Notes on a minibinder for the KTSC domain-containing protein from Moraxellaceae

Target, KTSC domain-containing protein (Moraxellaceae): MKSEQIIYQEIKDILWSIIPPKESKIAFRGYIYDSPNQLGCHKILDDGQMELIEIPSGILLQLMYLMKDLQKCEIFSQKPWTHFKIIFSKNKMFEVDFAYIPKEDSWVNLIMKGISDLTEEEWKNTGIPKELWEERVRHKGTGTLGRPKSDFYK
Binder, 78-residue starting design: FKFKASKQQASSPRMRKLVERLEELVDKVKKEAKTLDEFARLLTKEGQKIIKDATANEQEAFNMLKQEAIIQVWEEMQ

The binder has a leading loop and three helices. In the starting model, its loop ran along the target's Lys113, with Ser11 and Ser12 pairing backbone to backbone there. Helix 3 carried most of the remaining contact: Met64 lay among the target's Gln38, Trp107, Val108, Ile111 and Met112, while Ile71 and Trp74 met the target helix holding Leu61, Met64 and Tyr65. Nothing was measured in a laboratory: the structures are computed, and each effect was called from how a structure prediction model rated the interface. Each step altered the parent sequence, meaning the best design so far, and a variant became the new parent only if it was predicted to be better.

Step 1. Introducing p.Ala61Pro + p.Gln67Lys + p.Ile71Trp was predicted to lower binding to the target by a wide margin. In the parent sequence, all three sites lay on helix 3: Ala61 grazed the target's Ile111 and Met112, the Gln67 side chain hydrogen-bonded to the backbone of Leu39, and Ile71 lay against Leu61 and Met64. None of the new side chains could be placed reliably. Proline tends to disrupt helices, which may have contributed, but the three changes cannot be separated.

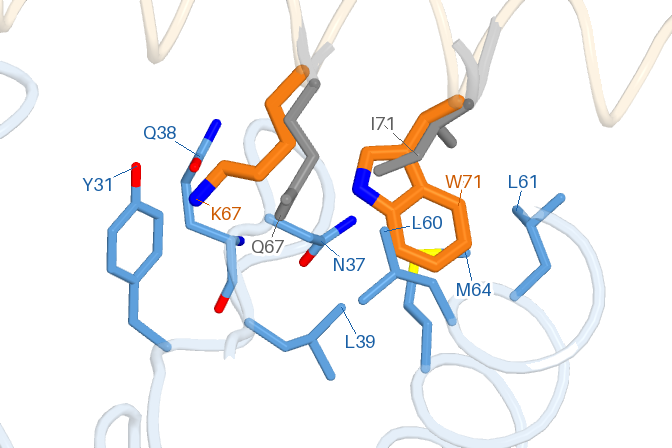
Close-up of p.Ile71Trp and p.Gln67Lys laid onto the earlier design's pose, with old side chains gray, new ones orange, and target residues including Gln38, Leu60 and Leu61 blue. Here and below, any dashes link polar atoms that lie close in one sampled model; the text goes by what most predictions agree on, which may be fewer bonds.

Step 2. The model suggested that p.Ala61Glu left affinity for the target far lower than before. Ala61 only skimmed the target's Ile111 and Met112, and the position of Glu61 was uncertain. A larger, charged side chain probably suited these nonpolar neighbours badly.

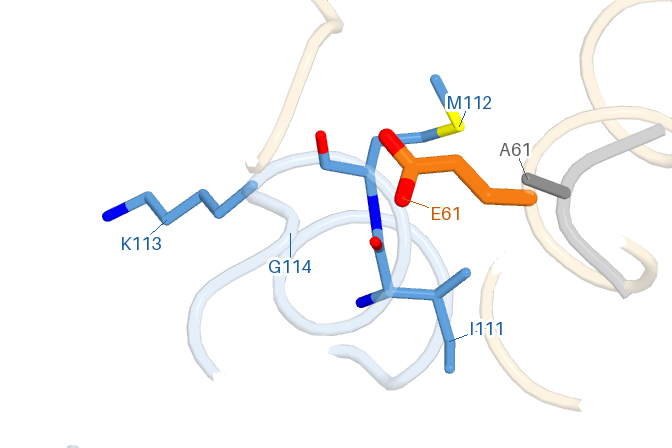
Close-up of p.Ala61Glu laid onto the earlier design's pose, with target residues Ile111, Met112, Lys113 and Gly114.

Step 3. Scored the p.Gln67Arg variant; predicted verdict, strongly detrimental. Gln67 had rested on the target's Gln38 and Leu60 while its side chain hydrogen-bonded to the backbone of Leu39. Arg67 had no dependable placement. Its greater length and positive charge probably did not suit a site that fitted a neutral amide.

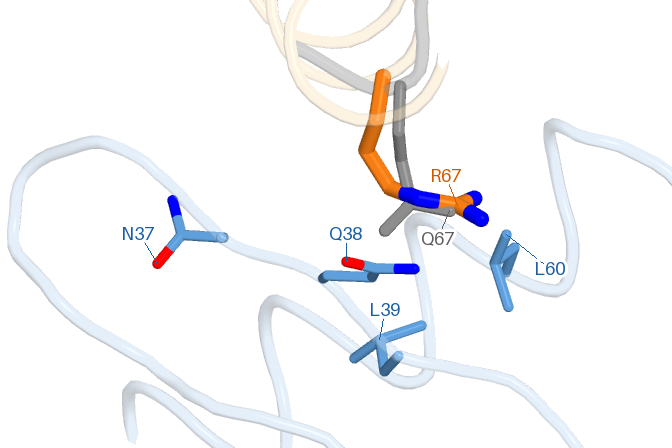
Close-up of p.Gln67Arg with target residues Asn37, Gln38, Leu39 and Leu60.

Step 4. Carrying p.Asp37Glu, the binder was expected to attach to the target with equal firmness, so the parent sequence stayed. On helix 2, Asp37 had hydrogen-bonded to both the side chain and the backbone of the target's Ser57. Glu37 instead bonded to the backbone of Ser57 and Gly58 and also touched Pro56. Keeping the acidic group probably preserved most of the interaction.

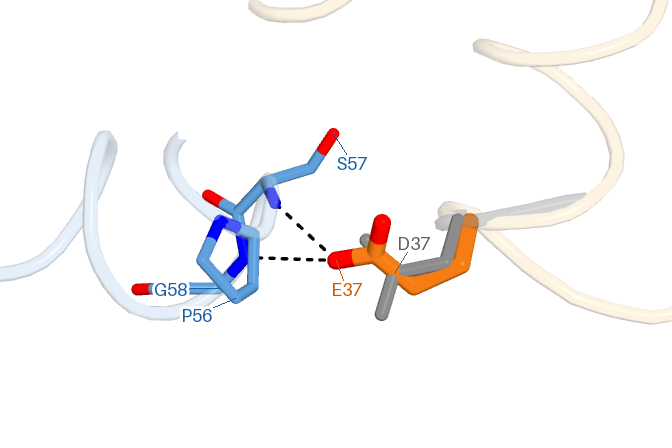
Close-up of p.Asp37Glu with target residues Pro56, Ser57 and Gly58.

Step 5. Once p.Ala10Asp + p.Thr35Asp + p.Met64Ala was made, the interaction with the target was predicted to be undermined. Ala10 had merely brushed Met112 and Lys113, and Thr35 had no steady contact, but Met64 filled space among Trp107, Val108, Ile111 and Met112. The new side chains were not confidently positioned. Lost nonpolar bulk at 64 is a plausible cause, though not an isolated one.

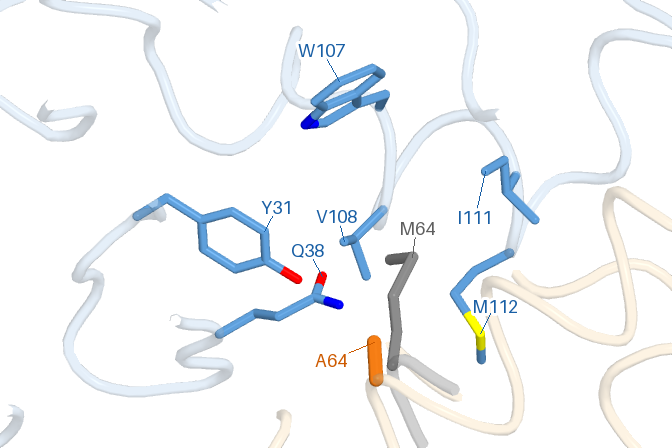
Close-up of p.Met64Ala with target residues including Gln38, Trp107, Val108, Ile111 and Met112.

Step 6. Per the model, p.Glu60Phe probably impaired recognition of the target. Glu60, on helix 3, had touched the target's Trp107 and formed a salt bridge with Arg147. Phe60 could not be located with confidence. A broad, rigid ring may have fitted poorly where a flexible chain had lain, but the contacts do not settle the matter.

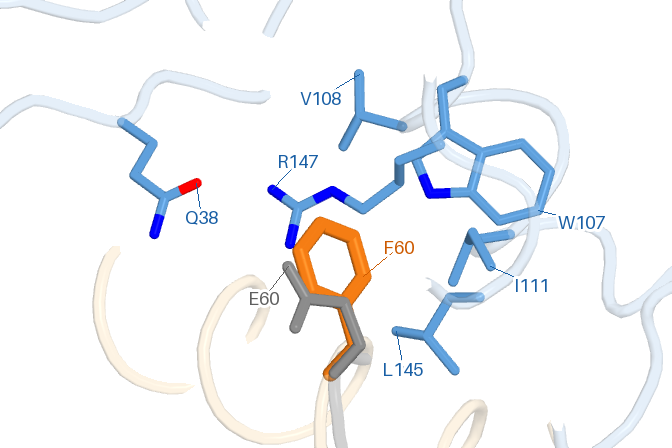
Close-up of p.Glu60Phe with target residues including Trp107, Ile111 and Arg147.

Step 7. Introducing p.Ala5Pro + p.Gln9Val + p.Leu36Ser was predicted to lower binding to the target markedly. In the loop, Ala5 had met the target's Ser35 and Pro36, while Gln9 touched Asn109 and paired with Lys113 through its backbone. Leu36, at helix 2, lay on Ser57. The model gave no trustworthy view of the replacements. Serine's smaller, polar side chain may have cost nonpolar contact at 36, but the set does not assign blame.

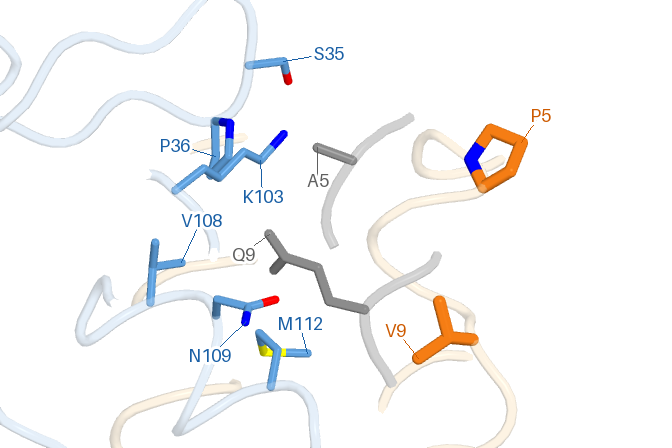
Close-up of p.Gln9Val and p.Ala5Pro laid onto the earlier design's pose, with target residues including Ser35, Pro36, Asn109 and Met112.

Step 8. The model suggested that p.Asn57Leu left affinity for the target far lower than before. Asn57, near the start of helix 3, had lightly touched the target's Ile111, Ser116 and Asp117. Leu57 was not clearly resolved. A nonpolar side chain offers nothing to the polar Ser116 and Asp117, which probably explains the drop.

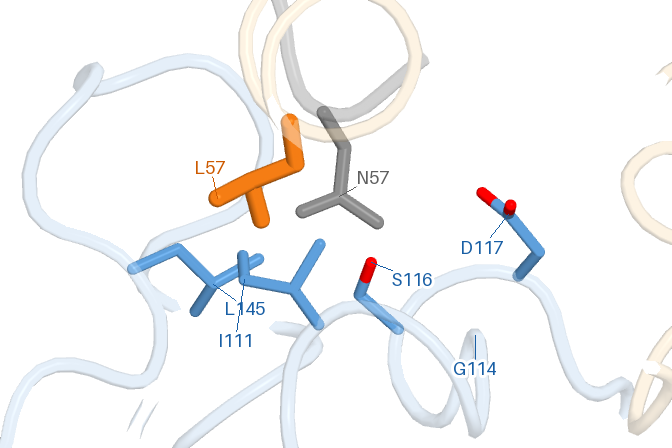
Close-up of p.Asn57Leu laid onto the earlier design's pose, with target residues including Ile111, Ser116 and Asp117.

Step 9. Scored the p.Asn57Asp variant; predicted verdict, beneficial. It became the parent sequence. Asp57 settled on the target's Ile111 and Ser116 and hydrogen-bonded to Ser116, despite lying near the like-charged Asp117. The backbone pairings of Ser11 and Ser12 with Lys113 disappeared from the model. The firmer polar contact with Ser116 probably outweighed those costs.

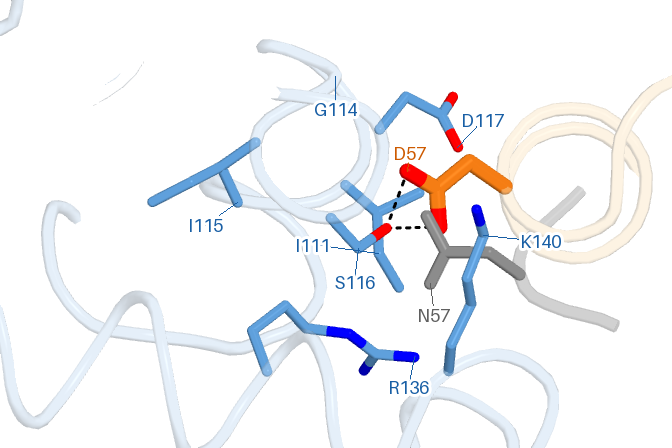
Close-up of p.Asn57Asp with target residues including Ile111, Ser116, Asp117 and Arg136.

Step 10. Carrying p.Ala56Val + p.Glu60Asp + p.Met64Asp, the binder was expected to attach to the target far less firmly. In the new parent, Ala56 touched the target's Lys140, Glu60 had shifted to a salt bridge with Arg136 and a hydrogen bond to the backbone of Gly143, and Met64 lay on Val108 and Met112. The altered side chains had no reliable placement. A charge at 64 among nonpolar residues is a likely contributor, though all three changes came together.

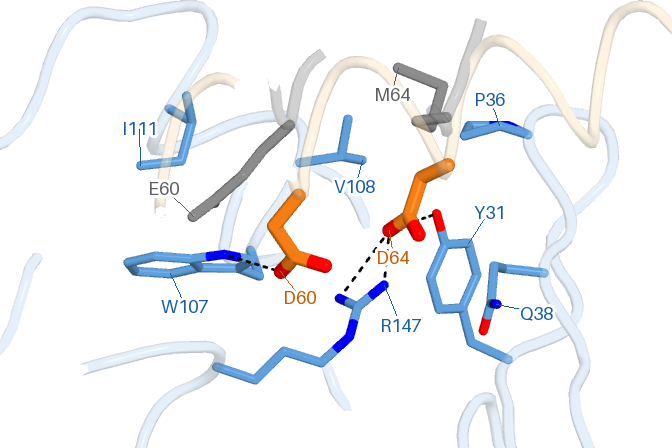
Close-up of p.Glu60Asp and p.Met64Asp with target residues including Gln38, Val108, Ile111 and Arg147.

Step 11. Once p.Asp37His + p.Glu60Ser + p.Glu75Tyr was made, the interaction with the target was predicted to be severely undermined. Asp37 had bonded to Ser57, Glu60 to Arg136 and Gly143, and Glu75 to Tyr65. Their successors could not be positioned securely. Losing three acidic side chains at once may explain the result, without showing which mattered most.

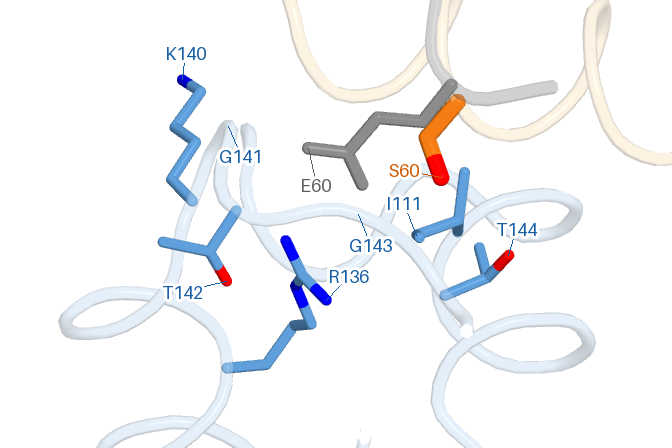
Close-up of p.Glu60Ser laid onto the earlier design's pose, with target residues including Ile111, Arg136, Gly143 and Thr144.

Step 12. Per the model, p.Ala10Asp + p.Lys31Ala + p.Glu60Met probably enhanced recognition of the target, and all three replacements were carried forward. Asp10 now lay against the target's Lys113, while residue 31 had no steady contact before or after. Met60 gave up the polar bonds to Arg136 and Gly143 and rested on Ile111 and Thr144. Elsewhere, Ser12 paired with the backbone of Met112, Met64 reached Pro36, and Glu68 bonded to Ser35. Opposite charges at Asp10 and Lys113 may have helped, but no single change can be credited.

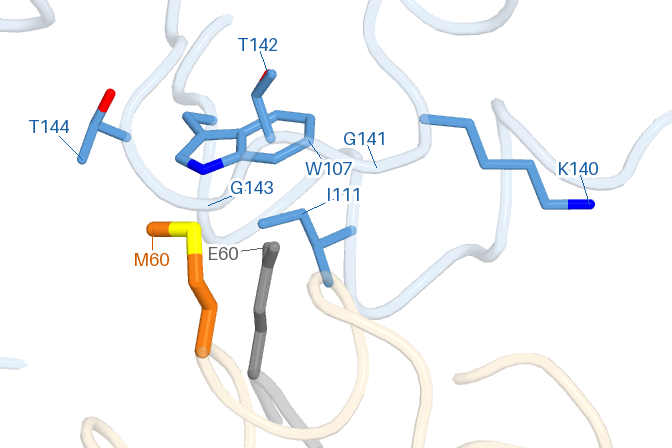
Close-up of p.Glu60Met with target residues including Ile111, Gly143 and Thr144.

Step 13. Introducing p.Glu68Asp was predicted to lower binding to the target greatly. On helix 3, the Glu68 side chain had hydrogen-bonded to Ser35 and to the backbone of Asn37, and had touched Pro36. Asp68 was not placed with confidence. Aspartate keeps the charge but is shorter, so it probably could not maintain the same contacts.

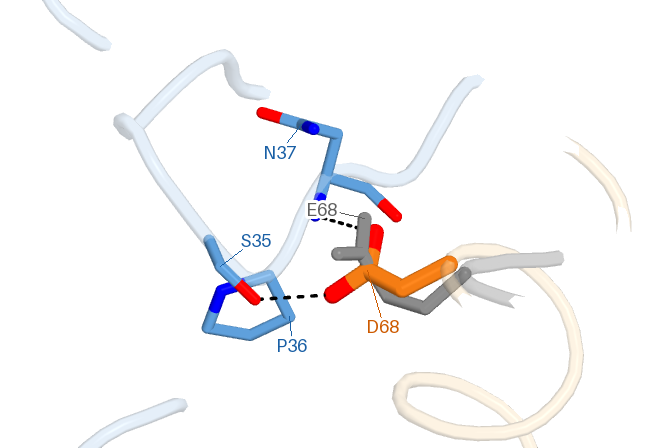
Close-up of p.Glu68Asp with target residues Ser35, Pro36 and Asn37.

Step 14. The model suggested that p.Gln9Leu + p.Leu36Phe + p.Gln67Pro left affinity for the target far lower than before. Gln9 no longer had a steady contact, Leu36 lay on Ser57, and Gln67 still held Gln38, Leu60 and the backbone of Leu39. No new side chain was modelled reliably. Proline lacks glutamine's amide side chain, a likely loss at 67, but the other two changes may also have counted.

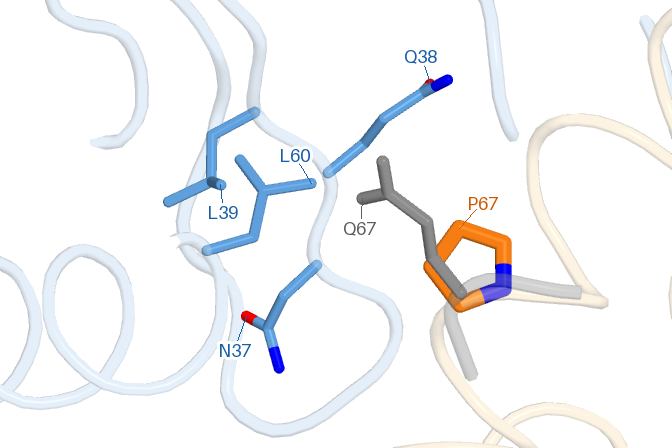
Close-up of p.Gln67Pro with target residues Asn37, Gln38, Leu39 and Leu60.

Step 15. Scored the p.Lys4Gln + p.Leu36Thr + p.Met60Arg variant; predicted verdict, strongly detrimental. Lys4 had barely met the target's Ser35, Leu36 lay on Ser57, and Met60 rested on Ile111 and Thr144. The replacements' positions remained unclear. Arginine at 60 may have been repelled by the target's nearby Arg136, though the combination hides each share.

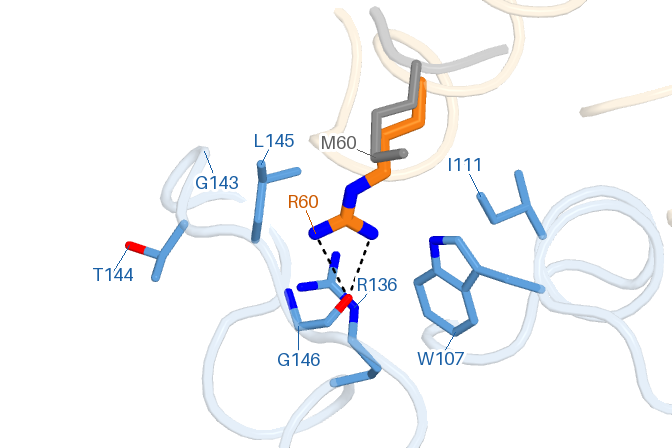
Close-up of p.Met60Arg with target residues including Ile111, Arg136 and Thr144.

Step 16. Carrying p.Leu36Ile + p.Ala40Gly + p.Glu58Gln, the binder was expected to attach to the target more firmly, and the variant became the parent sequence. Ile36 moved from Ser57 to Leu61, Gly40 still just grazed Ser57, and Gln58 lightly touched Asp117. Asp10 gained a salt bridge with Lys113, the Ser11 side chain bonded to the backbone of Met112, and Ser12 paired with Lys113 instead of Met112. Asp37 lost its bond to the Ser57 side chain, and Met64 left Pro36. Nonpolar contact between Ile36 and Leu61 may have helped, but the set does not isolate it.

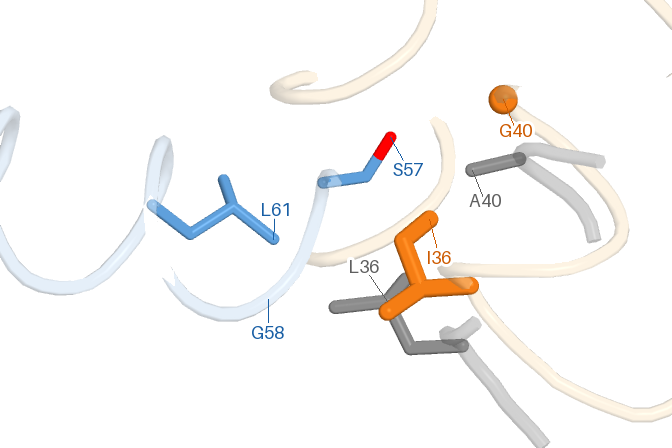
Close-up of p.Leu36Ile and p.Ala40Gly with target residues Ser57, Gly58 and Leu61.

Step 17. Once p.Ile36Leu + p.Ala61Asp + p.Glu75Met was made, the interaction with the target was predicted to be badly undermined. Ile36 had met Leu61, Ala61 had skimmed Ile111 and Met112, and Glu75 had bonded to Tyr65. The new side chains were left without a dependable pose. As with glutamate there, a charge at 61 probably sat badly beside nonpolar residues, but the other changes may have added to the loss.

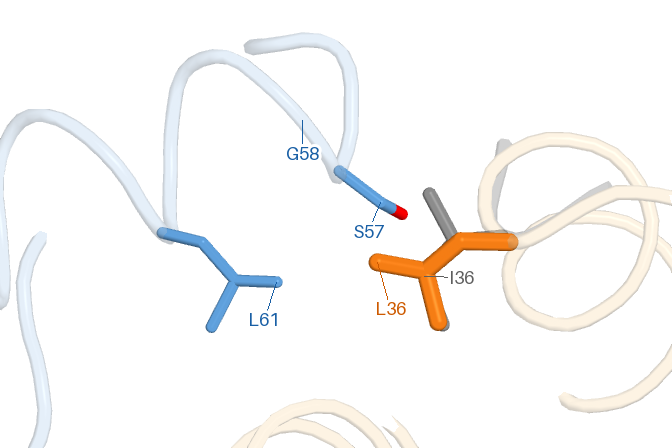
Close-up of p.Ile36Leu with target residues Ser57, Gly58 and Leu61.

Step 18. Per the model, p.Lys4Glu + p.Leu65Met + p.Glu68His probably impaired recognition of the target severely. Residue 4 lost its faint touch on Ser35, and Met65 lost Leu65's contact with Met112. His68 only brushed Ser35, where Glu68 had bonded to Ser35 and Asn37. New contacts from Ser11 to Lys113 and from Ala61 to Met112 did not compensate. The lost acidic group at 68 is a probable factor, not a proven one.

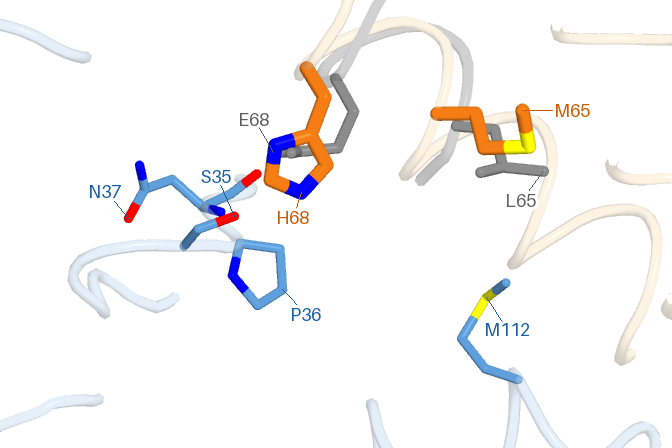
Close-up of p.Glu68His and p.Leu65Met with target residues Ser35, Pro36, Asn37 and Met112.

Step 19. Introducing p.Ala56Gly + p.Asn63Tyr + p.Ile70Ser was predicted to lower binding to the target substantially. Gly56 exchanged contact with Gly143 for a backbone pairing with Lys140, and Tyr63 brushed Gln38 just as Asn63 had. Ser70 scarcely met Leu61, whereas Ile70 had covered Ser57, Leu60 and Leu61. Arg14 also lost its salt bridge with Asp117. Serine's small, polar side chain probably cost nonpolar contact, though the changes were not tested apart.

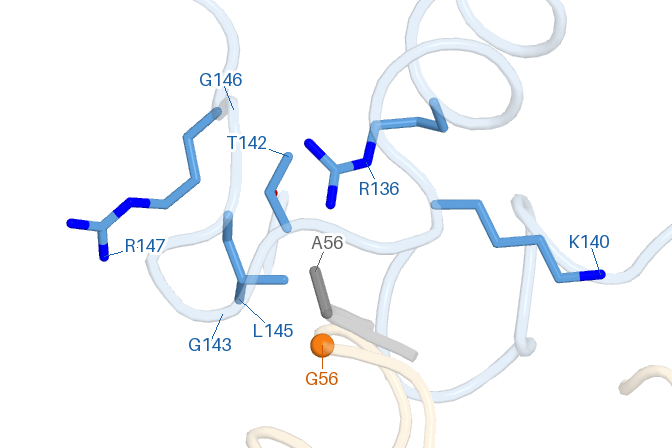
Close-up of p.Ala56Gly with target residues including Lys140, Gly143 and Arg147.

The best design overall was the parent sequence from step 16, predicted to be far better than the starting design. It carries p.Ala10Asp + p.Lys31Ala + p.Leu36Ile + p.Ala40Gly + p.Asn57Asp + p.Glu58Gln + p.Glu60Met.
Final binder: FKFKASKQQDSSPRMRKLVERLEELVDKVKAEAKTIDEFGRLLTKEGQKIIKDATADQQMAFNMLKQEAIIQVWEEMQ

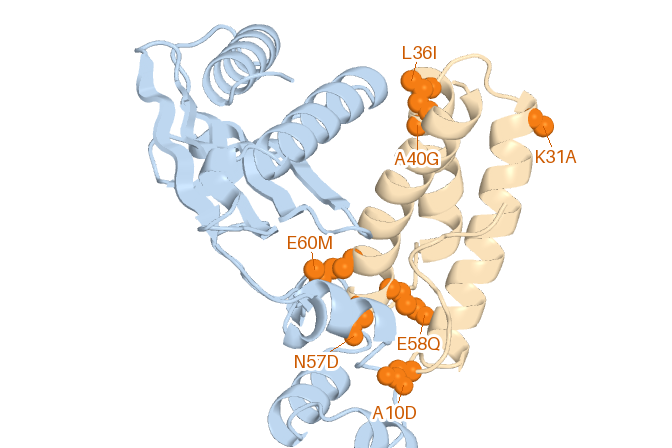
The whole final complex, with the target pale blue, the binder pale orange, and side chains that differ from the start shown as orange spheres.

Taken together, the predictions favor a binder whose third helix combines nonpolar contact with a few exact polar ones. Position 57 wants aspartate, which in the final model bonds to the target's Ser116 and pairs with Arg136; leucine fared far worse. Position 67 wants glutamine for Gln38, Leu39 and Leu60, and position 68 wants glutamate for Ser35 and Asn37, since even aspartate was strongly disfavored. Position 61 should stay small and uncharged beside Ile111 and Met112. Methionine at 64 and isoleucine at 70 suit nonpolar surroundings, although their replacements were tested only in groups. Position 60 accepted methionine within a favorable set, while phenylalanine alone was disfavored. On helix 2, position 37 tolerates either acidic residue near Ser57, and isoleucine at 36 looks suitable against Leu61, with less certainty. In the loop, aspartate at 10 complements Lys113, again supported only in combination. The changes to avoid are charge beside Ile111 and Met112, proline within helix 3, and any swap at 67 or 68 that keeps only part of the original chemistry.